Q: The target is a MIP18 family-like domain-containing protein from Alphaproteobacteria, or possibly one domain of it, with this sequence: MTEQAPPLEGTPLIAPSSTEHPLYDSVVEACRSVYDPEIPVNIYDLGLVYTIRIDDEGAVDVTMTLTAPGCPVAGEMPGWVAAAIEPLPGVKQVDVDLTWEPQWGMEMMSDEARLELGFM

The starting design is a 93-residue minibinder: SAYLVRMVKERADRMTPTEATRWLEREVERSRREGRADMLWALFLGALRLFEILKLELKKDPGNRERARNIERLRVLTRYAYEASQAAAAANQ

Here is the predicted structure of the unmutated complex.
């Protein structure tokens, strides 16, 4: 049985993230400014952001996914996320990586979003 | 697939919200019976999309009872379509 760090706000499976870093909340809010091109929900609450790592130098590494691979604008979304994070005070460098593992599902949405849909 | 997701979105966008909600319900049930996991996934995303759109629209016009009814139907359908897509995918494996 694998022990994992507690999930972040209903974000499943993906750990670790730098939740204690002073910039963490600001980076999350930056992610909340980026919207899925099809579903009018920000990518953080939709569960598309899997990890946020921030080092002591202010380098930010985000891993994220998409609801449907192969969408023509899908390749642009990591750039939109980076552009939202880069201007934050204290951020020195941003790398955003796209991953397809694990595959995104409803269980990755925030606790608030899942409650709205009656999913427990 | 991205093609099915786009097709569902475009089809629903050409309908009224009530028509789209009904159409999505019929397509989910048909796709469930036929075991079409990829179509169910696309329909799940389409239902979720419409659900979120109508919630935003209801905030602008809170007394719209037809919109409120469609929102509730889509809430149920979204969960149902998701579970059906997962069940169909498991059966095909």
């Amino acid at each position: 049985m694998t022990e994992q760090a507690p999930p972040l706000e209903g974000t499943p499976l993906i750990a670790p993230s730098s939740t204690e870093h002073p910039l963490y909340d600001s980076v999350v809010e930056a992610c909340r400014s980026v919207y899925d091109p099809e579903i009018p929900v920000n990518i953080y609450d939709l569960g598309l952001v899997y990890t946020i790592r921030i080092d002591d130098e202010g380098a930010v590494d985000v891993t994220m996914t998409l609801t449907a691979p192969g969408c023509p604008v899908a390749g642009e979304m990591p750039g939109w996320v980076a552009a939202a994070i880069e201007p934050l005070p204290g951020v020195k460098q941003v790398d955003v990586d796209l991953t397809w593992e694990p595959q995104w599902g409803m269980e990755m949405m925030s606790d608030e979003a899942r409650l709205e849909l009656g999913f427990m | 697939s991205a093609y099915l997701v786009r097709m569902v979105k475009e089809r629903a966008d050409r309908m009224t919200p009530t028509e789209a909600t009904r159409w999505l319900e019929r397509e989910v049930e048909r796709s469930r019976r036929e075991g079409r996991a990829d179509m169910l996934w696309a329909l799940f995303l389409g239902a979720l999309r419409l659900f979120e759109i109508l919630k935003l629209e209801l905030k602008k016009d809170p007394g719209n009872r037809e919109r409120a009814r469609n929102i509730e139907r889509l809430r149920v359908l979204t969960r149902y379509a998701y579970e059906a897509s997962q069940a169909a995918a498991a059966a095909n494996q």

Where does it sit on the target?

A: Every structure and binding outcome here is computed, and none is measured. The site includes the target's loops around Glu38 to Val41 and Gly70, and a stretch of loop and helix from about Trp104 to Phe119. The binder meets it mainly with helices 3 and 4.

Q: The first mutant is Asp13Glu, in binder helix 1, where the aspartate makes no lasting target contact. Is it a gain or a loss for binding?

A: A large predicted loss. The mutant has no reliable placement on the target, which the contacts do not explain. The starting design remains the running best.

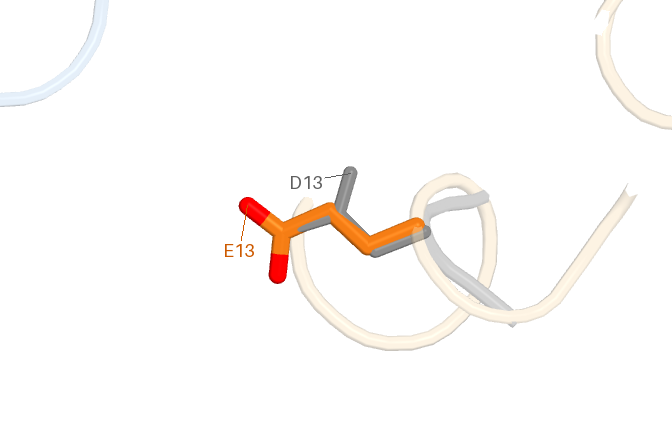
Asp13Glu, with the old side chain gray and the new one orange; target residues, blue in close-ups, are too distant to appear here. Each close-up shows one of several predicted models, with close polar atoms joined by dashes; only those that persist from model to model count as bonds in the text.

Q: Glu52, in binder helix 3, rests against target Ile39, Pro40 and Val41. Does Glu52Arg outperform the running best?

A: No, it is predicted to underperform badly, with no convincing complex. A long, positively charged side chain probably suits this nonpolar loop poorly.

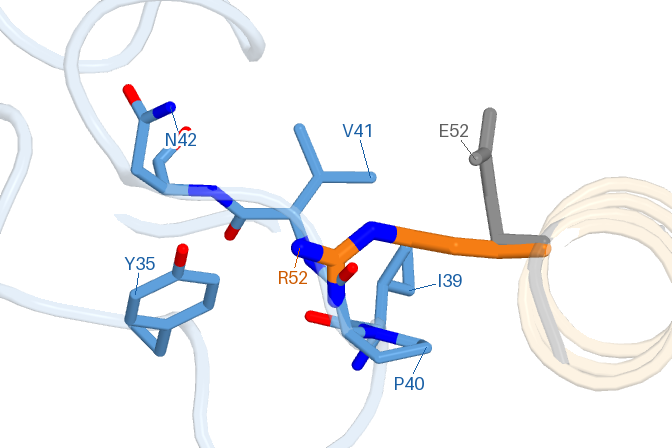
Glu52Arg beside target Ile39, Pro40 and Val41.

Q: Binder Phe44 touches target Trp104 and Met106, while Arg75, in helix 4, touches target Glu116 and Leu117. Is Phe44Tyr with Arg75Lys a downgrade?

A: Yes, a steep computed downgrade, and the binding position becomes uncertain. The added hydroxyl may be awkward among nonpolar neighbours, or lysine may fit less well than arginine; the pair does not separate these.

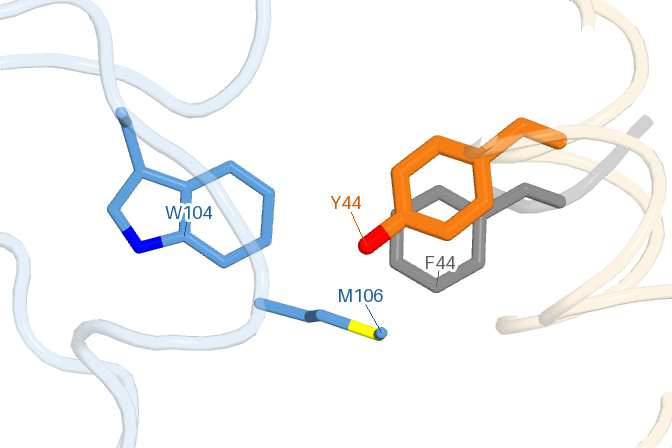
Phe44Tyr beside target Trp104 and Met106.

Q: Ala2, in binder helix 1, touches target Gly70. Up, down or flat: binding after Ala2Asn?

A: Up, by prediction, so this mutant becomes the running best. Asn2 still touches Gly70. A polar amide might suit the loop's exposed backbone, but no new contact explains the gain.

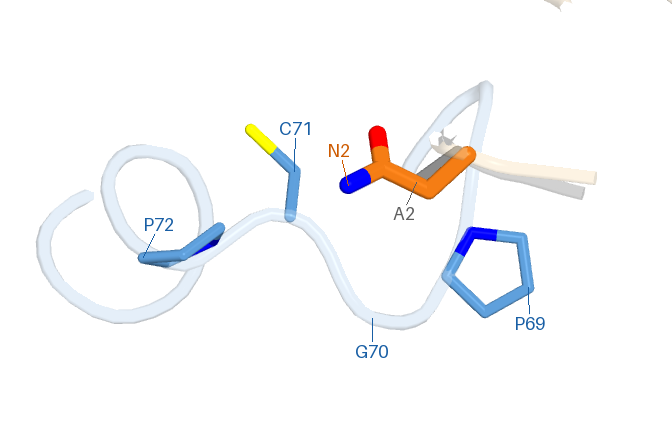
Ala2Asn beside target Pro69, Gly70, Cys71 and Pro72.

Q: Binder Asp38, in helix 3, and Ile71, in helix 4, make no persistent target contact. How would Asp38Gly with Ile71Val fare?

A: Likely far worse than the running best, with no dependable modelled complex. Contacts offer no explanation, though glycine can loosen a helix and valine might weaken the binder's own packing.

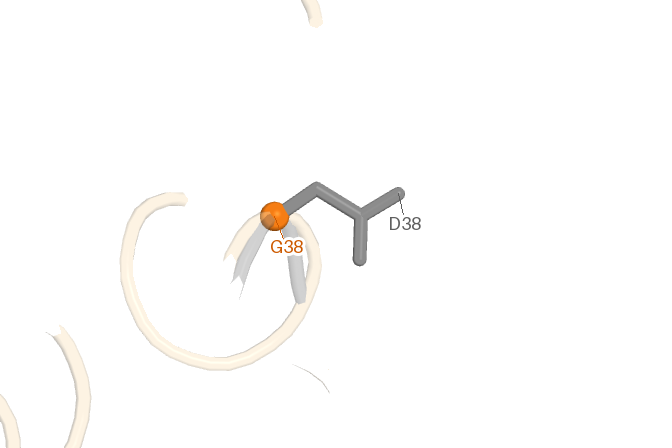
Asp38Gly, with no target residue near enough to draw.

Q: Trp41, in binder helix 3, lies against target Trp104. Is Trp41Ile a gain or a loss?

A: A heavy predicted loss, leaving no clear binding arrangement. A short, branched side chain probably lacks the reach and flat surface of an aromatic ring.

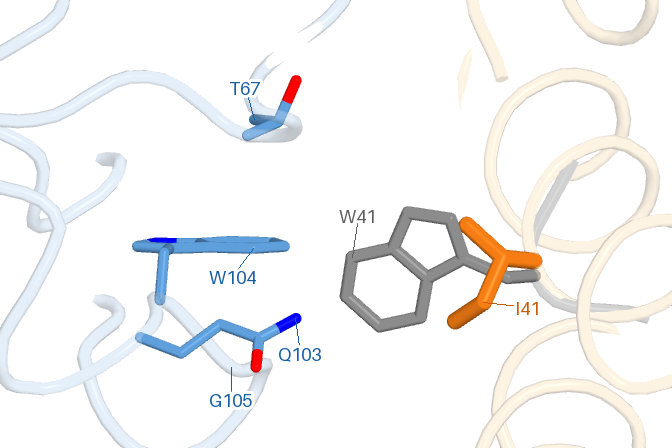
Trp41Ile near target Thr67, Gln103 and Trp104.

Q: In the running best, Phe51 of helix 3 meets target Glu116 and Leu117. Does Phe51Leu outperform it?

A: No, it underperforms greatly in the predictions and cannot be placed with confidence. Leucine is also nonpolar, so the ring's size or shape seems to matter.

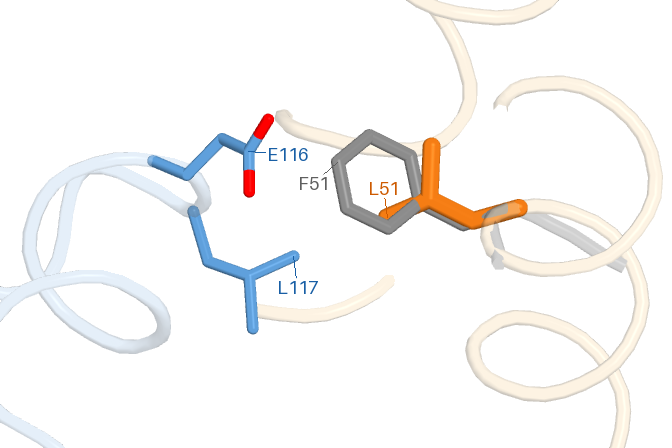
Phe51Leu beside target Glu116 and Leu117.

Q: Phe51Lys replaces that same ring against target Glu116 and Leu117. Is it a downgrade?

A: Yes, a severe predicted downgrade, again without a trustworthy complex. Any attraction between lysine and Glu116 apparently cannot make up for the ring's packing.

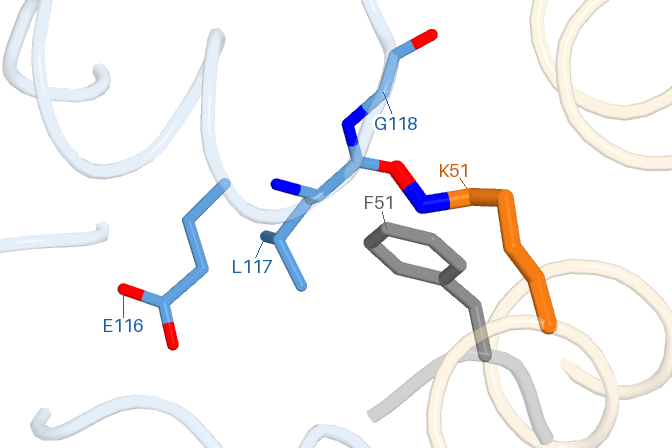
Phe51Lys near target Glu116, Leu117 and Gly118.

Q: Leu45, in binder helix 3, contacts target Trp104. Up, down or flat after Leu45Val?

A: Computed binding is far down, and the binder finds no settled position. Valine is shorter and less favourable in helices, and either could contribute.

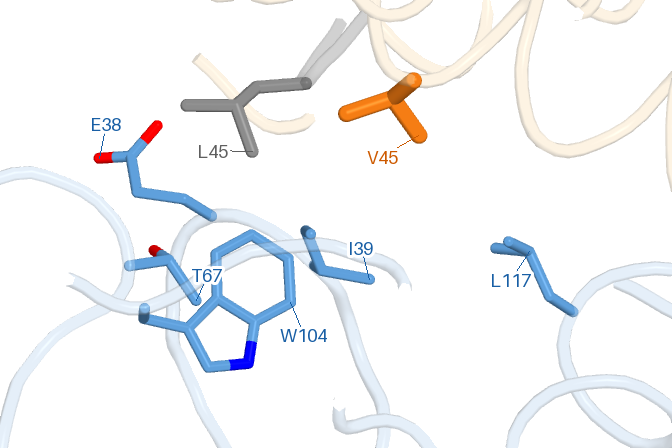
Leu45Val near target Ile39, Thr67 and Trp104.

Q: Binder Phe44 meets target Trp104 and Met106, and binder Glu52 meets target Ile39, Pro40 and Val41. How would Phe44Val with Glu52Ala fare?

A: Far worse than the running best, by prediction. Val44 only grazes Met106 and Ala52 keeps just Pro40, although binder Thr78 gains contact with Met106. Shrinking both side chains probably sacrifices too much packing.

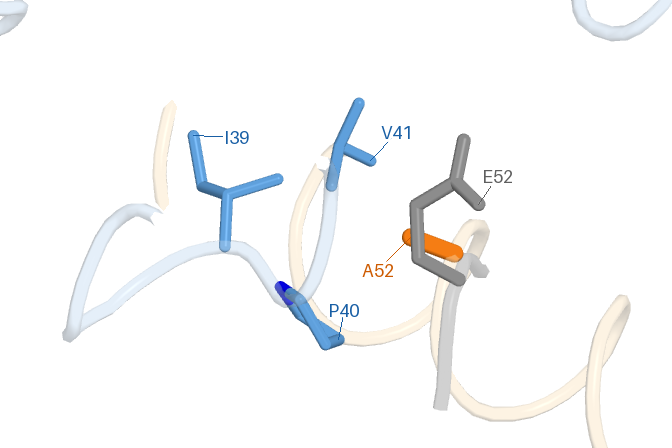
Glu52Ala beside target Ile39, Pro40 and Val41.

Q: Glu52Phe changes only the glutamate lying on target Ile39, Pro40 and Val41. Gain or loss?

A: A predicted gain, and Phe52 joins Asn2 in the running best. The ring touches target Pro40, Val41 and Leu117. Binder Leu48 also reaches Leu117 and binder Thr78 reaches target Met106, while binder Arg75 leaves target Glu116. An uncharged ring plausibly suits this greasy patch better than a carboxylate, which is costly to remove from water.

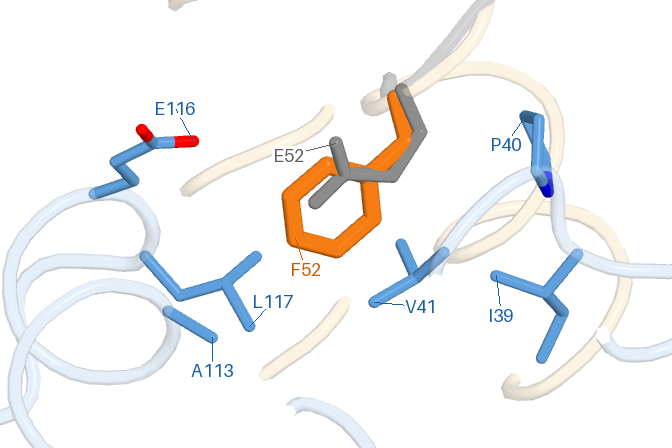
Glu52Phe among target Ile39, Pro40, Val41 and Leu117.

Q: Binder Phe51 still rests on target Glu116 and Leu117. Does Phe51His outperform the new running best?

A: No, it is computed to underperform. His51 keeps only Leu117, which binder Thr78 loses. Elsewhere, binder Trp41 hydrogen-bonds to the backbone of target Thr67, binder Leu45 touches Thr67, and binder Phe52 touches target Ile39. Histidine's smaller, more polar ring seems only a partial substitute for phenylalanine.

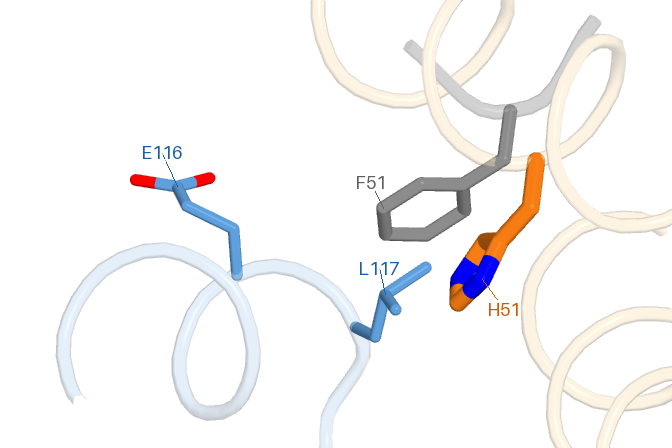
Phe51His beside target Glu116 and Leu117.

Q: Binder Phe44 contacts target Trp104 and Met106, and Leu56, also in helix 3, contacts target Pro40. Is Phe44Tyr with Leu56Met a downgrade?

A: Yes, a large predicted downgrade, with no well-defined complex. Both mutants carrying Tyr44 fare badly, casting suspicion on its hydroxyl, but neither isolates that edit.

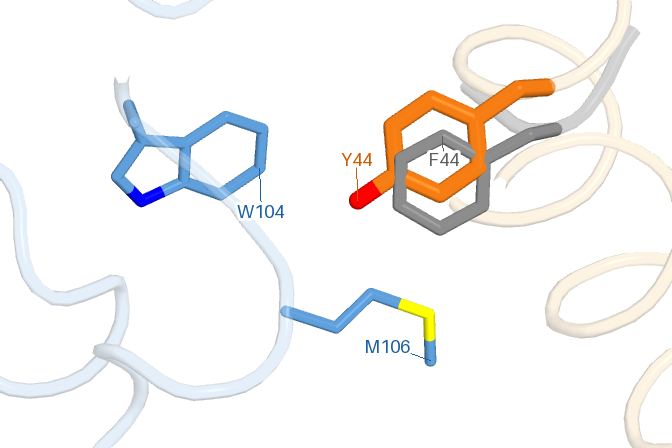
Phe44Tyr next to target Trp104 and Met106.

Q: Phe44Val alone replaces the ring against target Trp104 and Met106. Up, down or flat?

A: Down, as modelled. Val44 loses Trp104 and merely brushes Met106. Binder Trp41 gains a hydrogen bond to the backbone of target Thr67, and binder Leu45 touches Thr67, but these apparently do not offset the missing ring.

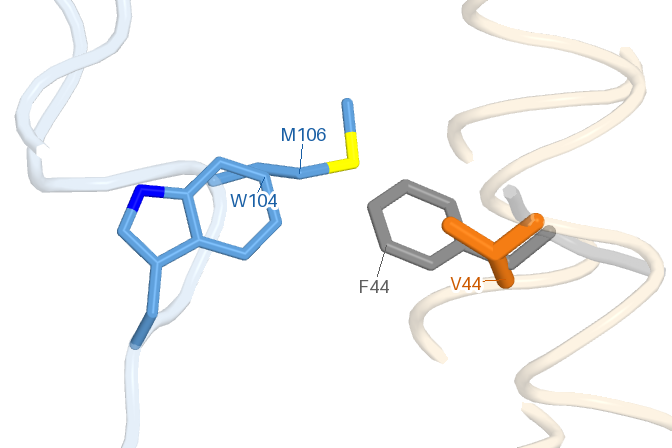
Phe44Val beside target Trp104 and Met106.

Q: Leu48, in binder helix 3, touches target Ile39 and Leu117. How would the binder fare with Leu48Gln?

A: It is expected to bind far worse, and no reliable arrangement emerges. Glutamine probably buries a polar amide between nonpolar side chains that cannot satisfy its hydrogen bonds.

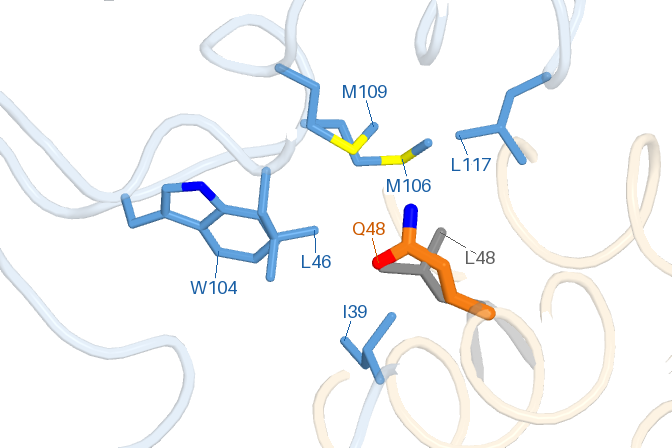
Leu48Gln among target Ile39, Trp104, Met109 and Leu117.

Q: In binder helix 4, Arg79 hydrogen-bonds to the backbone of target Gly118 and touches Phe119. Binder Tyr82 lies on target Gly105 and Met106 and hydrogen-bonds to Glu107. Is Arg79Met with Tyr82Leu a downgrade?

A: Yes, a major computed downgrade, with no credible placement. Neither new side chain can supply those hydrogen bonds, a plausible cause, though each edit's share is unknown.

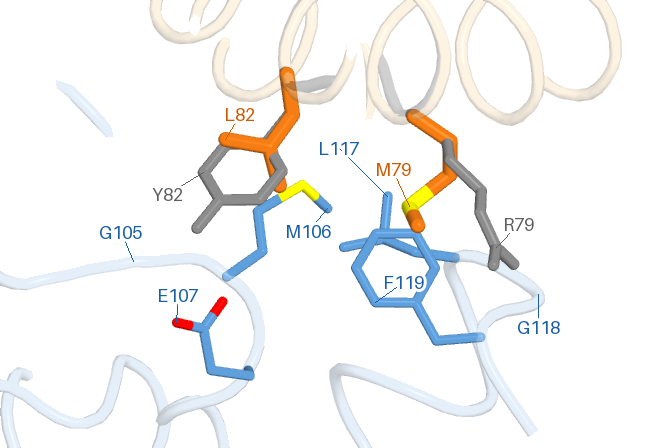
Arg79Met and Tyr82Leu near target Met106, Glu107, Gly118 and Phe119.

Q: Binder Trp41 touches target Trp104, while Ser85, in helix 4, has no regular target contact. Up, down or flat after Trp41Tyr with Ser85Tyr?

A: Up in the predictions, and both edits are kept. Tyr41 trades the Trp104 contact for a hydrogen bond to the backbone of target Thr67, and Tyr85 hydrogen-bonds to target Gln103. Binder Leu45 gains Thr67, and binder Phe52 gains target Met109. The tyrosines seem to carry their hydroxyls to polar partners beside the nonpolar patch, but neither can take sole credit.

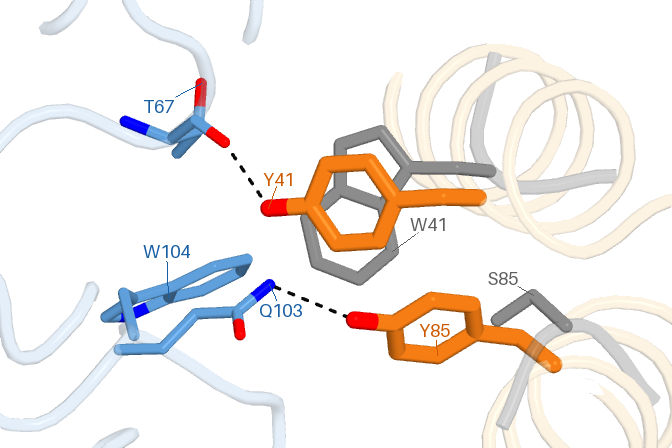
Trp41Tyr and Ser85Tyr near target Thr67, Gln103 and Trp104.

Q: Which design is best overall?

A: The one carrying Ala2Asn, Trp41Tyr, Glu52Phe and Ser85Tyr, predicted to bind far better than the start, with a confidently modelled interface. Its sequence is: SNYLVRMVKERADRMTPTEATRWLEREVERSRREGRADMLYALFLGALRLFFILKLELKKDPGNRERARNIERLRVLTRYAYEAYQAAAAANQ

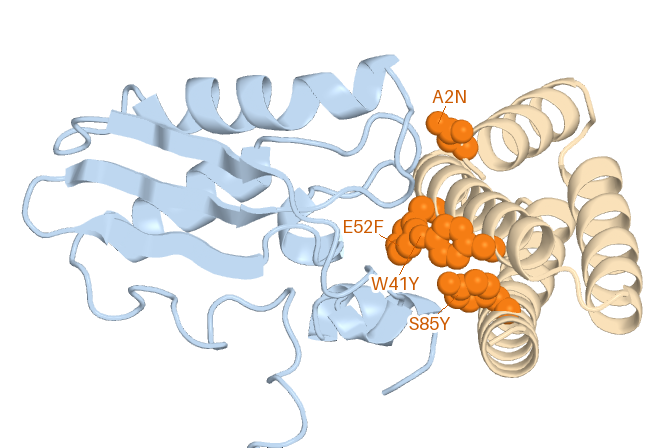
The final complex, with the target pale blue, the binder pale orange and side chains that differ from the start as orange spheres.

Q: What does this target want from a binder?

A: The predictions favour a nonpolar face on binder helix 3. Phenylalanine suits position 44 against target Trp104 and Met106, position 51 against Glu116 and Leu117, and position 52 against Pro40, Val41 and Met109. Leucine suits position 45 against target Thr67 and Trp104, and position 48 between Ile39 and Leu117.

Around that face they favour polar partners. Binder tyrosines 41, 82 and 85 hydrogen-bond to target Thr67, Glu107 and Gln103 respectively. In the final model, binder Lys9 and Arg49 form salt bridges with target Glu38, and binder Lys55 with target Glu116. Binder Arg79 lies on target Phe119, and asparagine is preferred to alanine at binder position 2.

The predictions argue against shrinking the central side chains, making them polar or charged, or replacing Arg79 and Tyr82 together with nonpolar residues. Tyrosine at position 44 remains suspect, and even a mild edit away from the interface, such as Asp13Glu, can carry a large predicted cost.